User: A glutamate on a strand of the sulfur carrier protein ThiS sits where both chains of my antibody Fv meet it.

The target is: MHITLNGEAREFPLQTTVVELLETLGYQGKRVAVERNGEIVPKSKHGDTLLDDGDQIEIVVAVGGG

The starting binder is: VH: QVQLVESGGVVVQPGGSLRLSCAASGFTLSNEWNHWVRQAPGKGLEWVSLITVVLGKTHYSDSVKGRFTISRDNSKNSLYLQMNSLRTEDTALYYCAKTDPLILTFASLDAWGQGTLVTVSS VL: QSVLTQPPSASGTPGQRVTISCSGSSANNGRSFVNWYQHLPGTAPKLLIYSNDKRPSGVPDRFSGSKSGTSASLAISGLQSEDEADYYCAATDSNGNPVFGGGTKLTVL

Modelled complex:
């Protein structure tokens, strides 16, 4: 499965969820904002949102979120 | 200093079972994609199985699906392949390998072990 | 279908440039990144090229990869006797699983 991640082409196993993407990239437990094809993916849906071939994903780490 | 060392390859009869081990050092297995790849005598490389980062979702080639199980013990930094219902065509040198997911695509195997030989013979 | 086709053999003399082809179905090579592995007898395989044309640290720049459509190529310039090895291309198949080409045995004459 091929996606664009923060403007860069990447390849992941089929059936990869947003939560698995974040774990793979080392964001487990971090506050991040995830956009999929221009739309925010709420944290409550990270486990239920599968990536599709051709998805454009943007991940932004929350800085100073305190 | 990344190192992968396979063990457990022996001669086994058809229909038998065998567990292979892979001890990793210089990196944390659960932070990366982990693979088994095999090479039958006189043949090319064949991908066997993948376990993913942290939660460990598993993927298998059609040739082994239902017979082989990949697993990981994070406390021992070790990867395993449980092989059941072995067939003569499973005879191969079995490698473990890894992919750094921060830099590479998941099918880019950037470090490999030396392999352990499994022979399935009557 | 998940077939990556390589010539079974290639040869060259020291100092020459040799190319090894890898062709797949449009489902495999049209979207997938192509990787190349060097496999010296009696050793572990080594990642030589990843993401079509990138070299891992420690791989000499005389090894280069390219991809055009469903075809990929490994080029070895300045051929040396230690380059005698098996070379495998790899990508993902239509099921999203890794797949290797059949391999090319390179002989240095």
């Amino acid at each position: 499965m091929h996606i664009t991640l923060n403007g860069e082409a990447r390849e992941f196993p089929l059936q990869t969820t947003v939560v698995e993407l974040l774990e793979t990239l080392g964001y487990q437990g971090k506050r991040v904002a995830v956009e999929r094809n221009g739309e925010i993916v709420p944290k409550s849906k990270h486990g239920d949102t599968l990536l599709d071939d051709g998805d454009q994903i943007e991940i932004v780490v929350a800085v100073g979120g305190g | 200093q990344v190192q992968l060392v396979e063990s457990g390859g022996v001669v086994v009869q058809p229909g038998g079972s065998l567990r292979l081990s892979c001890a990793a050092s210089g990196f944390t297995l659960s932070n990366e994609w982990n693979h088994w790849v095999r090479q039958a005598p006189g043949k090319g490389l064949e991908w066997v199985s993948l376990i993913t980062v942290v939660l460990g979702k598993t993927h298998y080639s059609d040739s082994v699906k239902g017979r082989f199980t990949i697993s990981r013990d994070n406390s021992k930094n070790s990867l395993y392949l449980q092989m059941n219902s072995l067939r003569t065509e499973d005879t191969a040198l079995y490698y473990c390998a890894k992919t750094d997911p921060l830099i590479l695509t998941f099918a880019s195997l950037d470090a490999w072990g030396q392999g352990t030989l499994v022979t399935v013979s009557s | 279908q998940s077939v990556l086709t390589q010539p079974p053999s290639a040869s060259g003399t020291p100092g020459q440039r040799v190319t090894i082809s890898c062709s797949g179905s449009s489902a495999n090579n049209g979207r997938s990144f192509v990787n190349w592995y060097q496999h010296l007898p009696g050793t572990a395989p080594k990642l030589l090229i990843y993401s079509n044309d990138k070299r891992p640290s420690g791989v000499p720049d005389r090894f280069s990869g390219s991809k055009s459509g469903t075809s990929a190529s490994l080029a070895i310039s300045g051929l040396q006797s230690e380059d005698e090895a098996d070379y495998y291309c790899a990508a993902t198949d239509s099921n999203g699983n890794p797949v290797f080409g059949g391999g090319t045995k390179l002989t240095v004459l």

Expert: All structures and binding effects here are predictions from modelled interfaces, not measurements. HC and LC mark the binder's heavy and light chains, and unprefixed residues belong to ThiS. Numbering runs sequentially along each chain.

User: What does HC K57S do to predicted affinity?

Expert: Nothing meaningful, so the start remains our baseline. In CDR-H2, HC Lys57 forms a salt bridge with Glu20 and hydrogen-bonds to the Gln15 backbone. Serine offers only a hydrogen bond to Glu20, though new packing between HC Val53 and Glu23 may compensate.

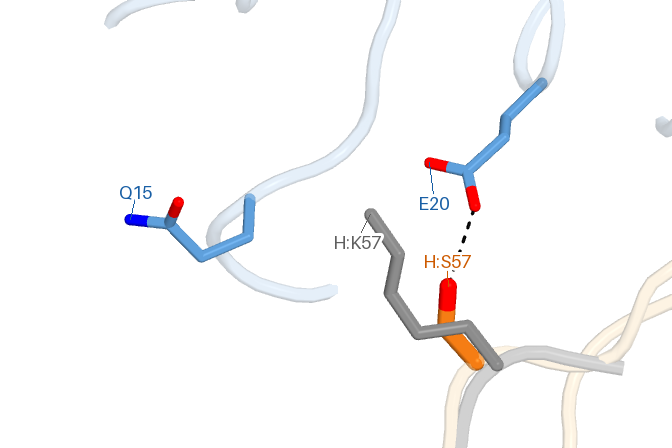
HC K57S beside Gln15 and Glu20, with the old side chain gray, the new one orange and target residues blue. In every panel, a dashed line is a polar contact in that particular model; only those that persist from model to model count as bonds in the text.

User: Does LC F33A bind less well than the baseline in the model?

Expert: Yes, less well. This CDR-L1 ring lies along Ala9, Arg10 and Glu11. Alanine's backbone bonds to Glu11, but the packing goes, as do the contacts of HC Phe106 with Phe12 and LC Thr92 with Glu11.

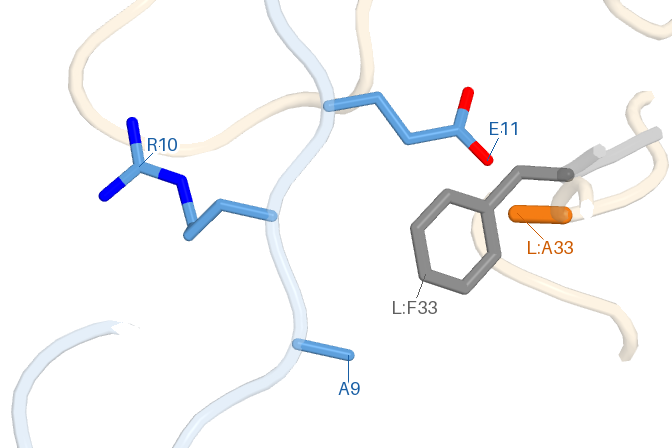
LC F33A beside Ala9, Arg10 and Glu11.

User: Any binding benefit from LC R31E with LC S32G?

Expert: None, the pair is a predicted liability. LC Arg31 engages His2 and salt-bridges Asp53, while LC Ser32 hydrogen-bonds to Glu11. Their replacements merely graze the target, and either loss could be responsible.

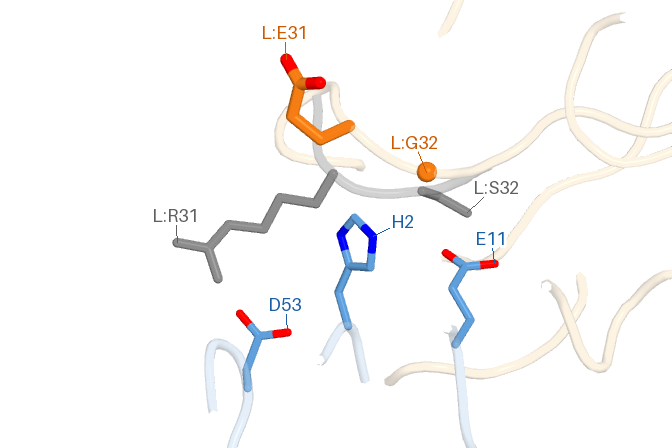
LC R31E and S32G with His2, Glu11 and Asp53.

User: How would HC F106W with LC R31Q change the interaction?

Expert: It is predicted to weaken greatly. HC Phe106, in CDR-H3, rests against Glu11, Phe12 and Pro13. Tryptophan may be too bulky there, and glutamine lacks the charge to pair with Asp53, but no reliable pose emerges to check either idea.

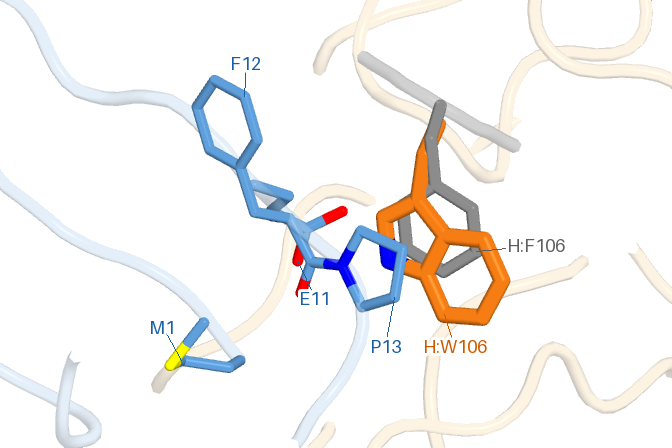
HC F106W with Met1, Glu11, Phe12 and Pro13.

User: Is HC F106T an upgrade?

Expert: No, a large predicted downgrade. The model cannot place this binder with confidence. Small, polar threonine probably cannot cover the surface that the phenyl ring does.

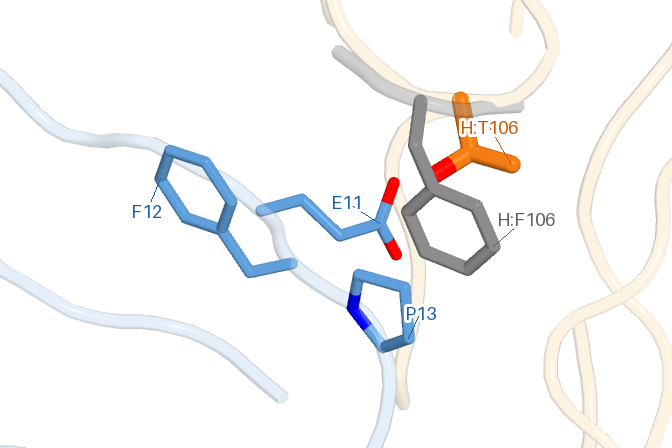
HC F106T beside Glu11, Phe12 and Pro13.

User: Is HC V53S with LC T92N harmful or helpful?

Expert: Very harmful, the predictions suggest. In the baseline, HC Val53 leans on Thr24 in the target's helix, and LC Thr92 in CDR-L3 bonds to Glu11. The variant's pose is uncertain, so contacts cannot explain the drop or assign blame.

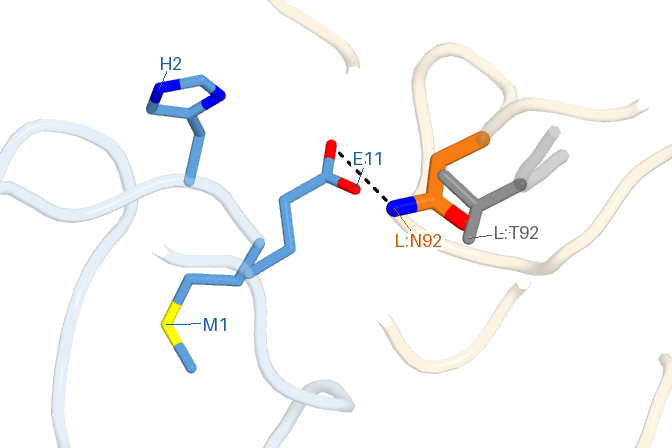
LC T92N with Met1, His2 and Glu11.

User: What do LC F33L and LC G96S do to affinity?

Expert: They raise predicted affinity, and both enter the baseline. Leucine keeps the packing along Ala9 to Glu11, and its backbone bonds to Glu11. Where glycine only brushes Leu14, serine packs against it and hydrogen-bonds to the Met1 backbone. HC Thr105 also gains a bond to the Glu11 backbone, while LC Arg31 loses its bond to His2. The two mutations' contributions cannot be separated.

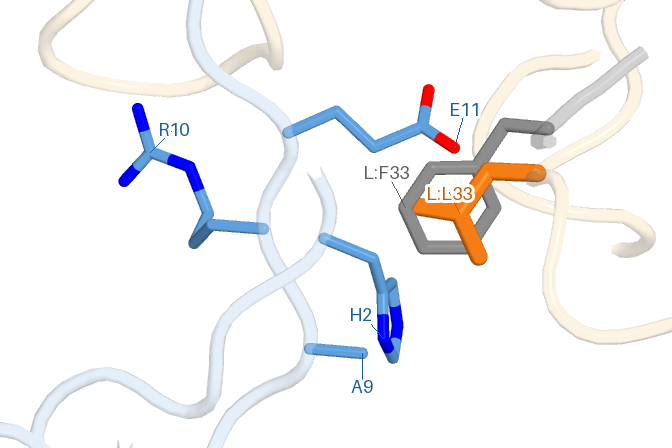
LC F33L with His2, Ala9, Arg10 and Glu11.

User: Does HC T105I with LC S96R bind less well than this baseline?

Expert: Yes, far less well, by prediction. Isoleucine touches Arg10 and Glu11 but has no hydroxyl for the Glu11 backbone. Arginine trades the Met1 bond for a salt bridge with Asp53. The lost bonds may outweigh the gains, though this round isolates neither.

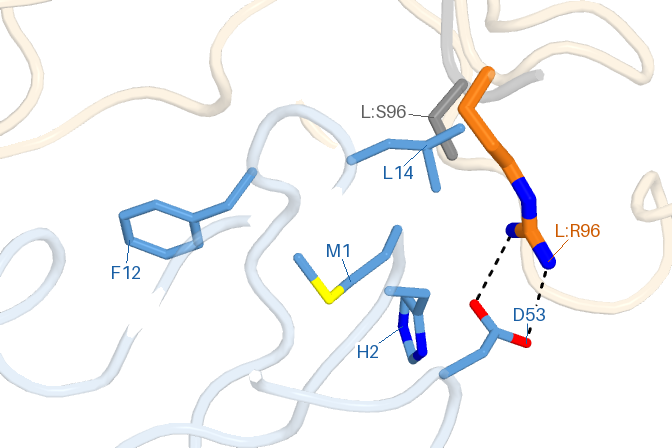
LC S96R with Met1, Leu14 and Asp53.

User: Any binding benefit from HC T105R?

Expert: None, it's a serious predicted liability. Arginine bonds to the backbone of Ala9 instead of Glu11 and brings positive charge close to Arg10. The HC Leu104 backbone also loses its bond to Arg10, suggesting a disturbed CDR-H3 fit.

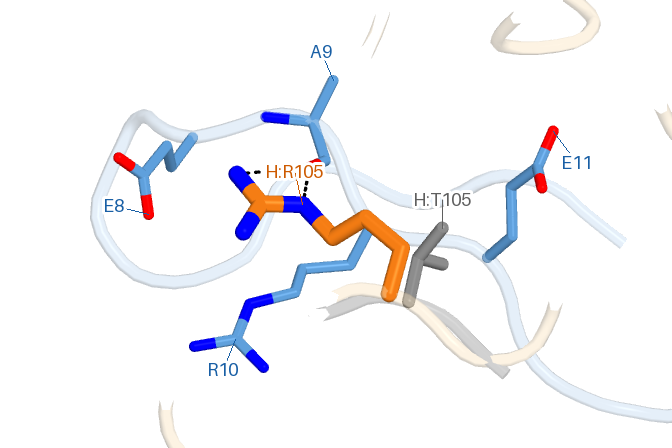
HC T105R beside Ala9, Arg10 and Glu11.

User: How would LC S96D change the interaction?

Expert: It would weaken it, according to the model. Aspartate preserves the Met1 bond and Leu14 packing but sits near Asp53, so repulsion is a plausible cause.

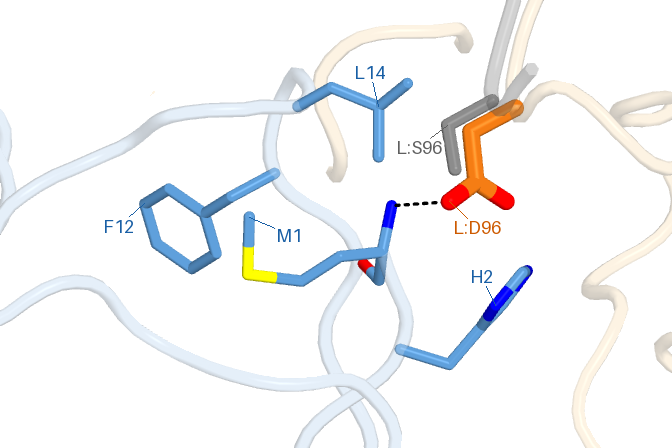
LC S96D with Met1, His2, Phe12 and Leu14.

User: Is HC T105Y an upgrade?

Expert: No, a steep predicted downgrade. Tyrosine bonds to Arg10 and the Ala9 backbone, and HC Leu104 gains contacts. However, threonine's Glu11 bond disappears, HC Pro101 loses Arg10 and Thr24, and HC Val53 leaves Thr24. The large ring seems to rearrange the loop at its neighbours' expense.

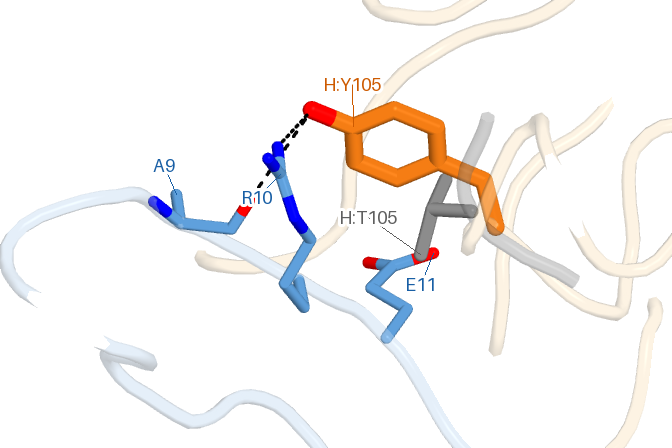
HC T105Y beside Ala9, Arg10 and Glu11.

User: Is HC V53P harmful or helpful?

Expert: Helpful, by prediction, so it joins the baseline. Proline rests on Thr24 as valine does, while HC Trp33 and HC Leu50 lose touch with Pro13. These contacts don't explain the gain; proline may steady CDR-H2.

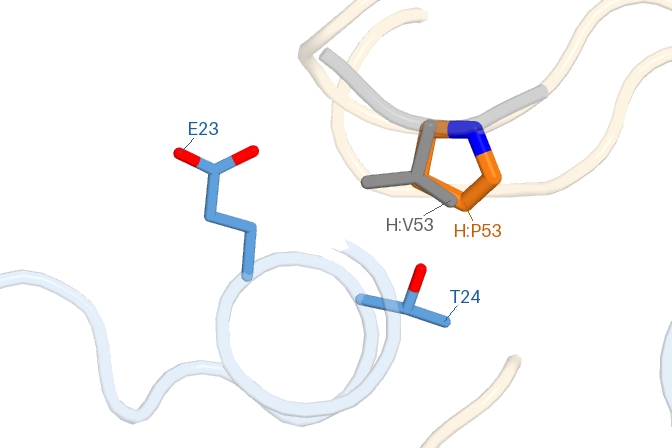
HC V53P beside Glu23 and Thr24.

User: What does HC L55Q do to affinity?

Expert: It raises computed affinity and is carried forward. In this baseline, the CDR-H2 leucine lies against Glu20 and Glu23. Glutamine keeps the Glu20 packing and hydrogen-bonds to Glu23, so its amide probably suits this acidic helix face better.

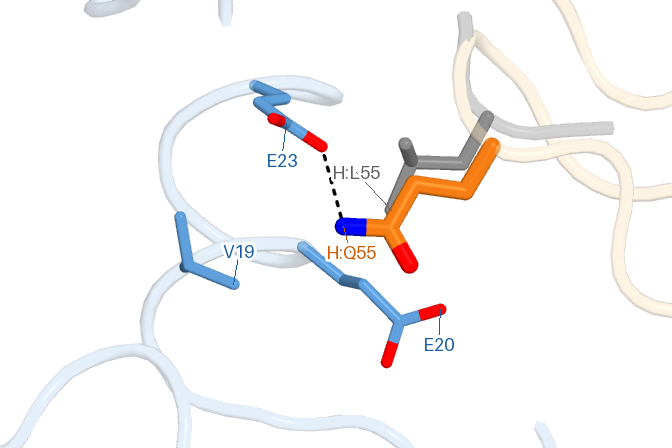
HC L55Q with Val19, Glu20 and Glu23.

User: Does LC N95G bind less well than the baseline?

Expert: No, about as well in the model, and it isn't kept. Both residues only skim Leu14 from CDR-L3. HC Thr105 exchanges its Glu11 backbone bond for packing against Arg10, with no evident net cost.

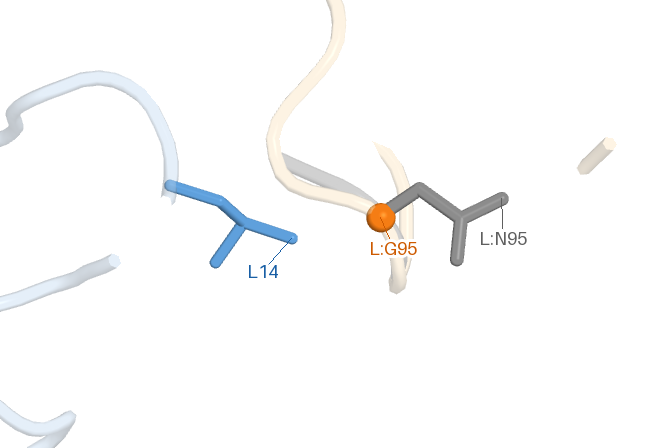
LC N95G beside Leu14.

User: Any binding benefit from LC N28D?

Expert: No predicted benefit and no harm, so the baseline stands. This CDR-L1 asparagine has no lasting target contact, and aspartate scarcely reaches His2. The position looks peripheral.

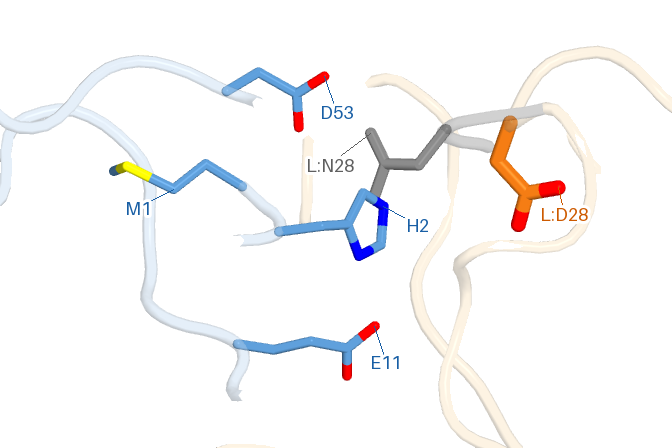
LC N28D with Met1, His2, Glu11 and Asp53.

User: How would HC K57S with LC T92H change the interaction?

Expert: The pair is expected to weaken it. Serine again replaces the Glu20 salt bridge with a hydrogen bond and loses Gln15. Histidine keeps a bond to Glu11 and also presses against it. HC K57S alone is neutral on the starting design, which casts suspicion on histidine or the combination, but the baseline differs now.

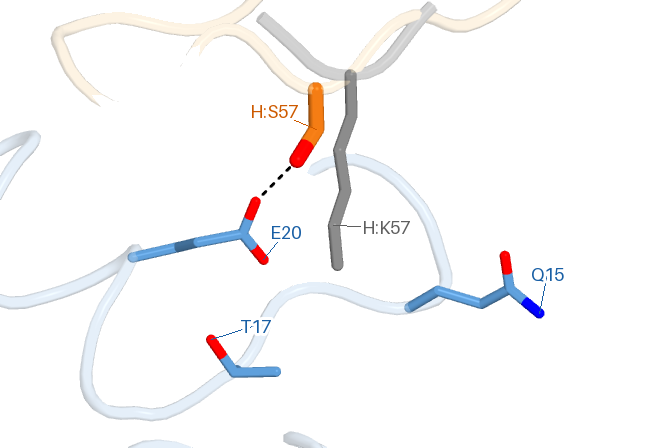
HC K57S with Gln15, Thr17 and Glu20.

User: Is LC T92L an upgrade?

Expert: No, more of a predicted sidegrade, so threonine stays. Leucine swaps the Glu11 hydrogen bond for packing, and LC Leu33 picks up His2. That bond appears replaceable.

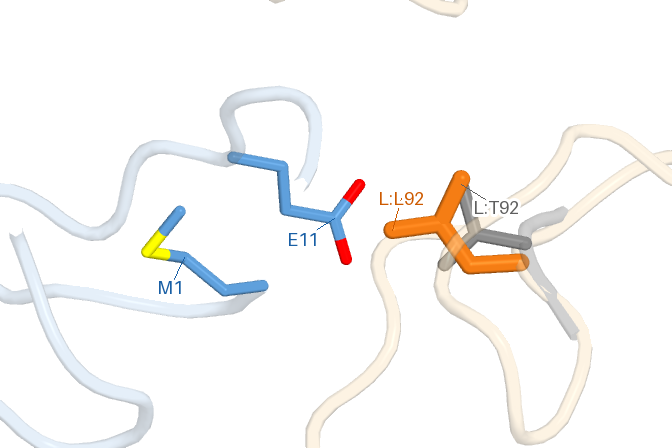
LC T92L beside Met1 and Glu11.

User: Is HC P53Q with HC F106I harmful or helpful?

Expert: Very harmful, going by the predictions. Glutamine hydrogen-bonds to Thr24 in place of proline's packing. Isoleucine still touches Glu11, Phe12 and Pro13, and the HC Leu102 backbone gains a bond to Arg10, but HC Thr105 and LC Thr92 lose their Glu11 bonds. Losing either ring could unsettle the fit.

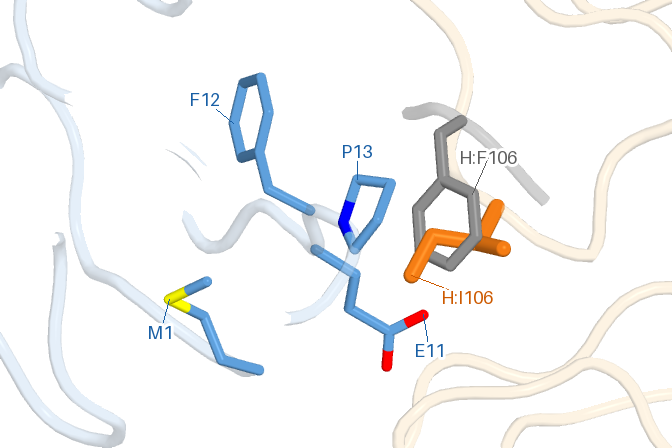
HC F106I with Met1, Glu11, Phe12 and Pro13.

User: Which design comes out best overall?

Expert: The one carrying HC V53P, HC L55Q, LC F33L and LC G96S. It is predicted to bind far better than the start, with a confidently modelled interface.

Its sequence is: VH: QVQLVESGGVVVQPGGSLRLSCAASGFTLSNEWNHWVRQAPGKGLEWVSLITPVQGKTHYSDSVKGRFTISRDNSKNSLYLQMNSLRTEDTALYYCAKTDPLILTFASLDAWGQGTLVTVSS VL: QSVLTQPPSASGTPGQRVTISCSGSSANNGRSLVNWYQHLPGTAPKLLIYSNDKRPSGVPDRFSGSKSGTSASLAISGLQSEDEADYYCAATDSNSNPVFGGGTKLTVL

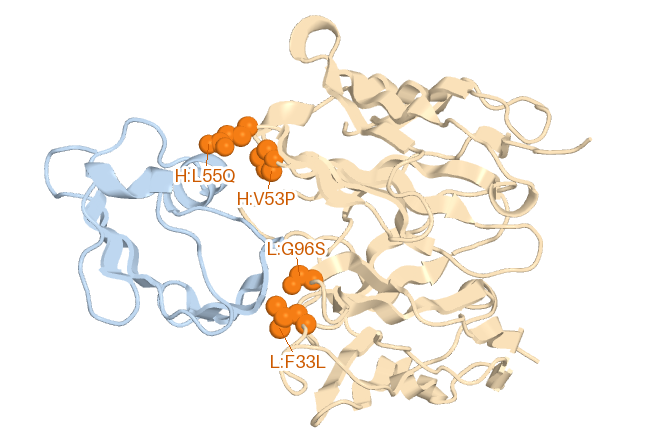
The final complex, with ThiS pale blue, the binder pale orange and the mutated side chains as orange spheres.

User: What does this target want from a binder?

Expert: The predictions favor a close fit around Glu11 and its strand: phenylalanine at HC 106, small hydroxyl-bearing threonine at HC 105, and a hydrophobe with more reach than alanine, such as leucine, at LC 33. The CDR-H3 backbone holds Arg10, and HC Trp33 spans Phe12 and Thr24.

Along the helix, they favor proline at HC 53 against Thr24 and glutamine at HC 55 for Glu23. Near the target's N-terminus, the best design uses LC Arg31 for His2 and Asp53, and LC Ser96 for Met1 and Leu14. Serine at HC 57 and leucine at LC 92 are each tolerated.

They argue against arginine or tyrosine at HC 105, replacing HC Phe106, and negative charge near Asp53. Extra contacts are no assurance of better predicted binding when they displace existing ones.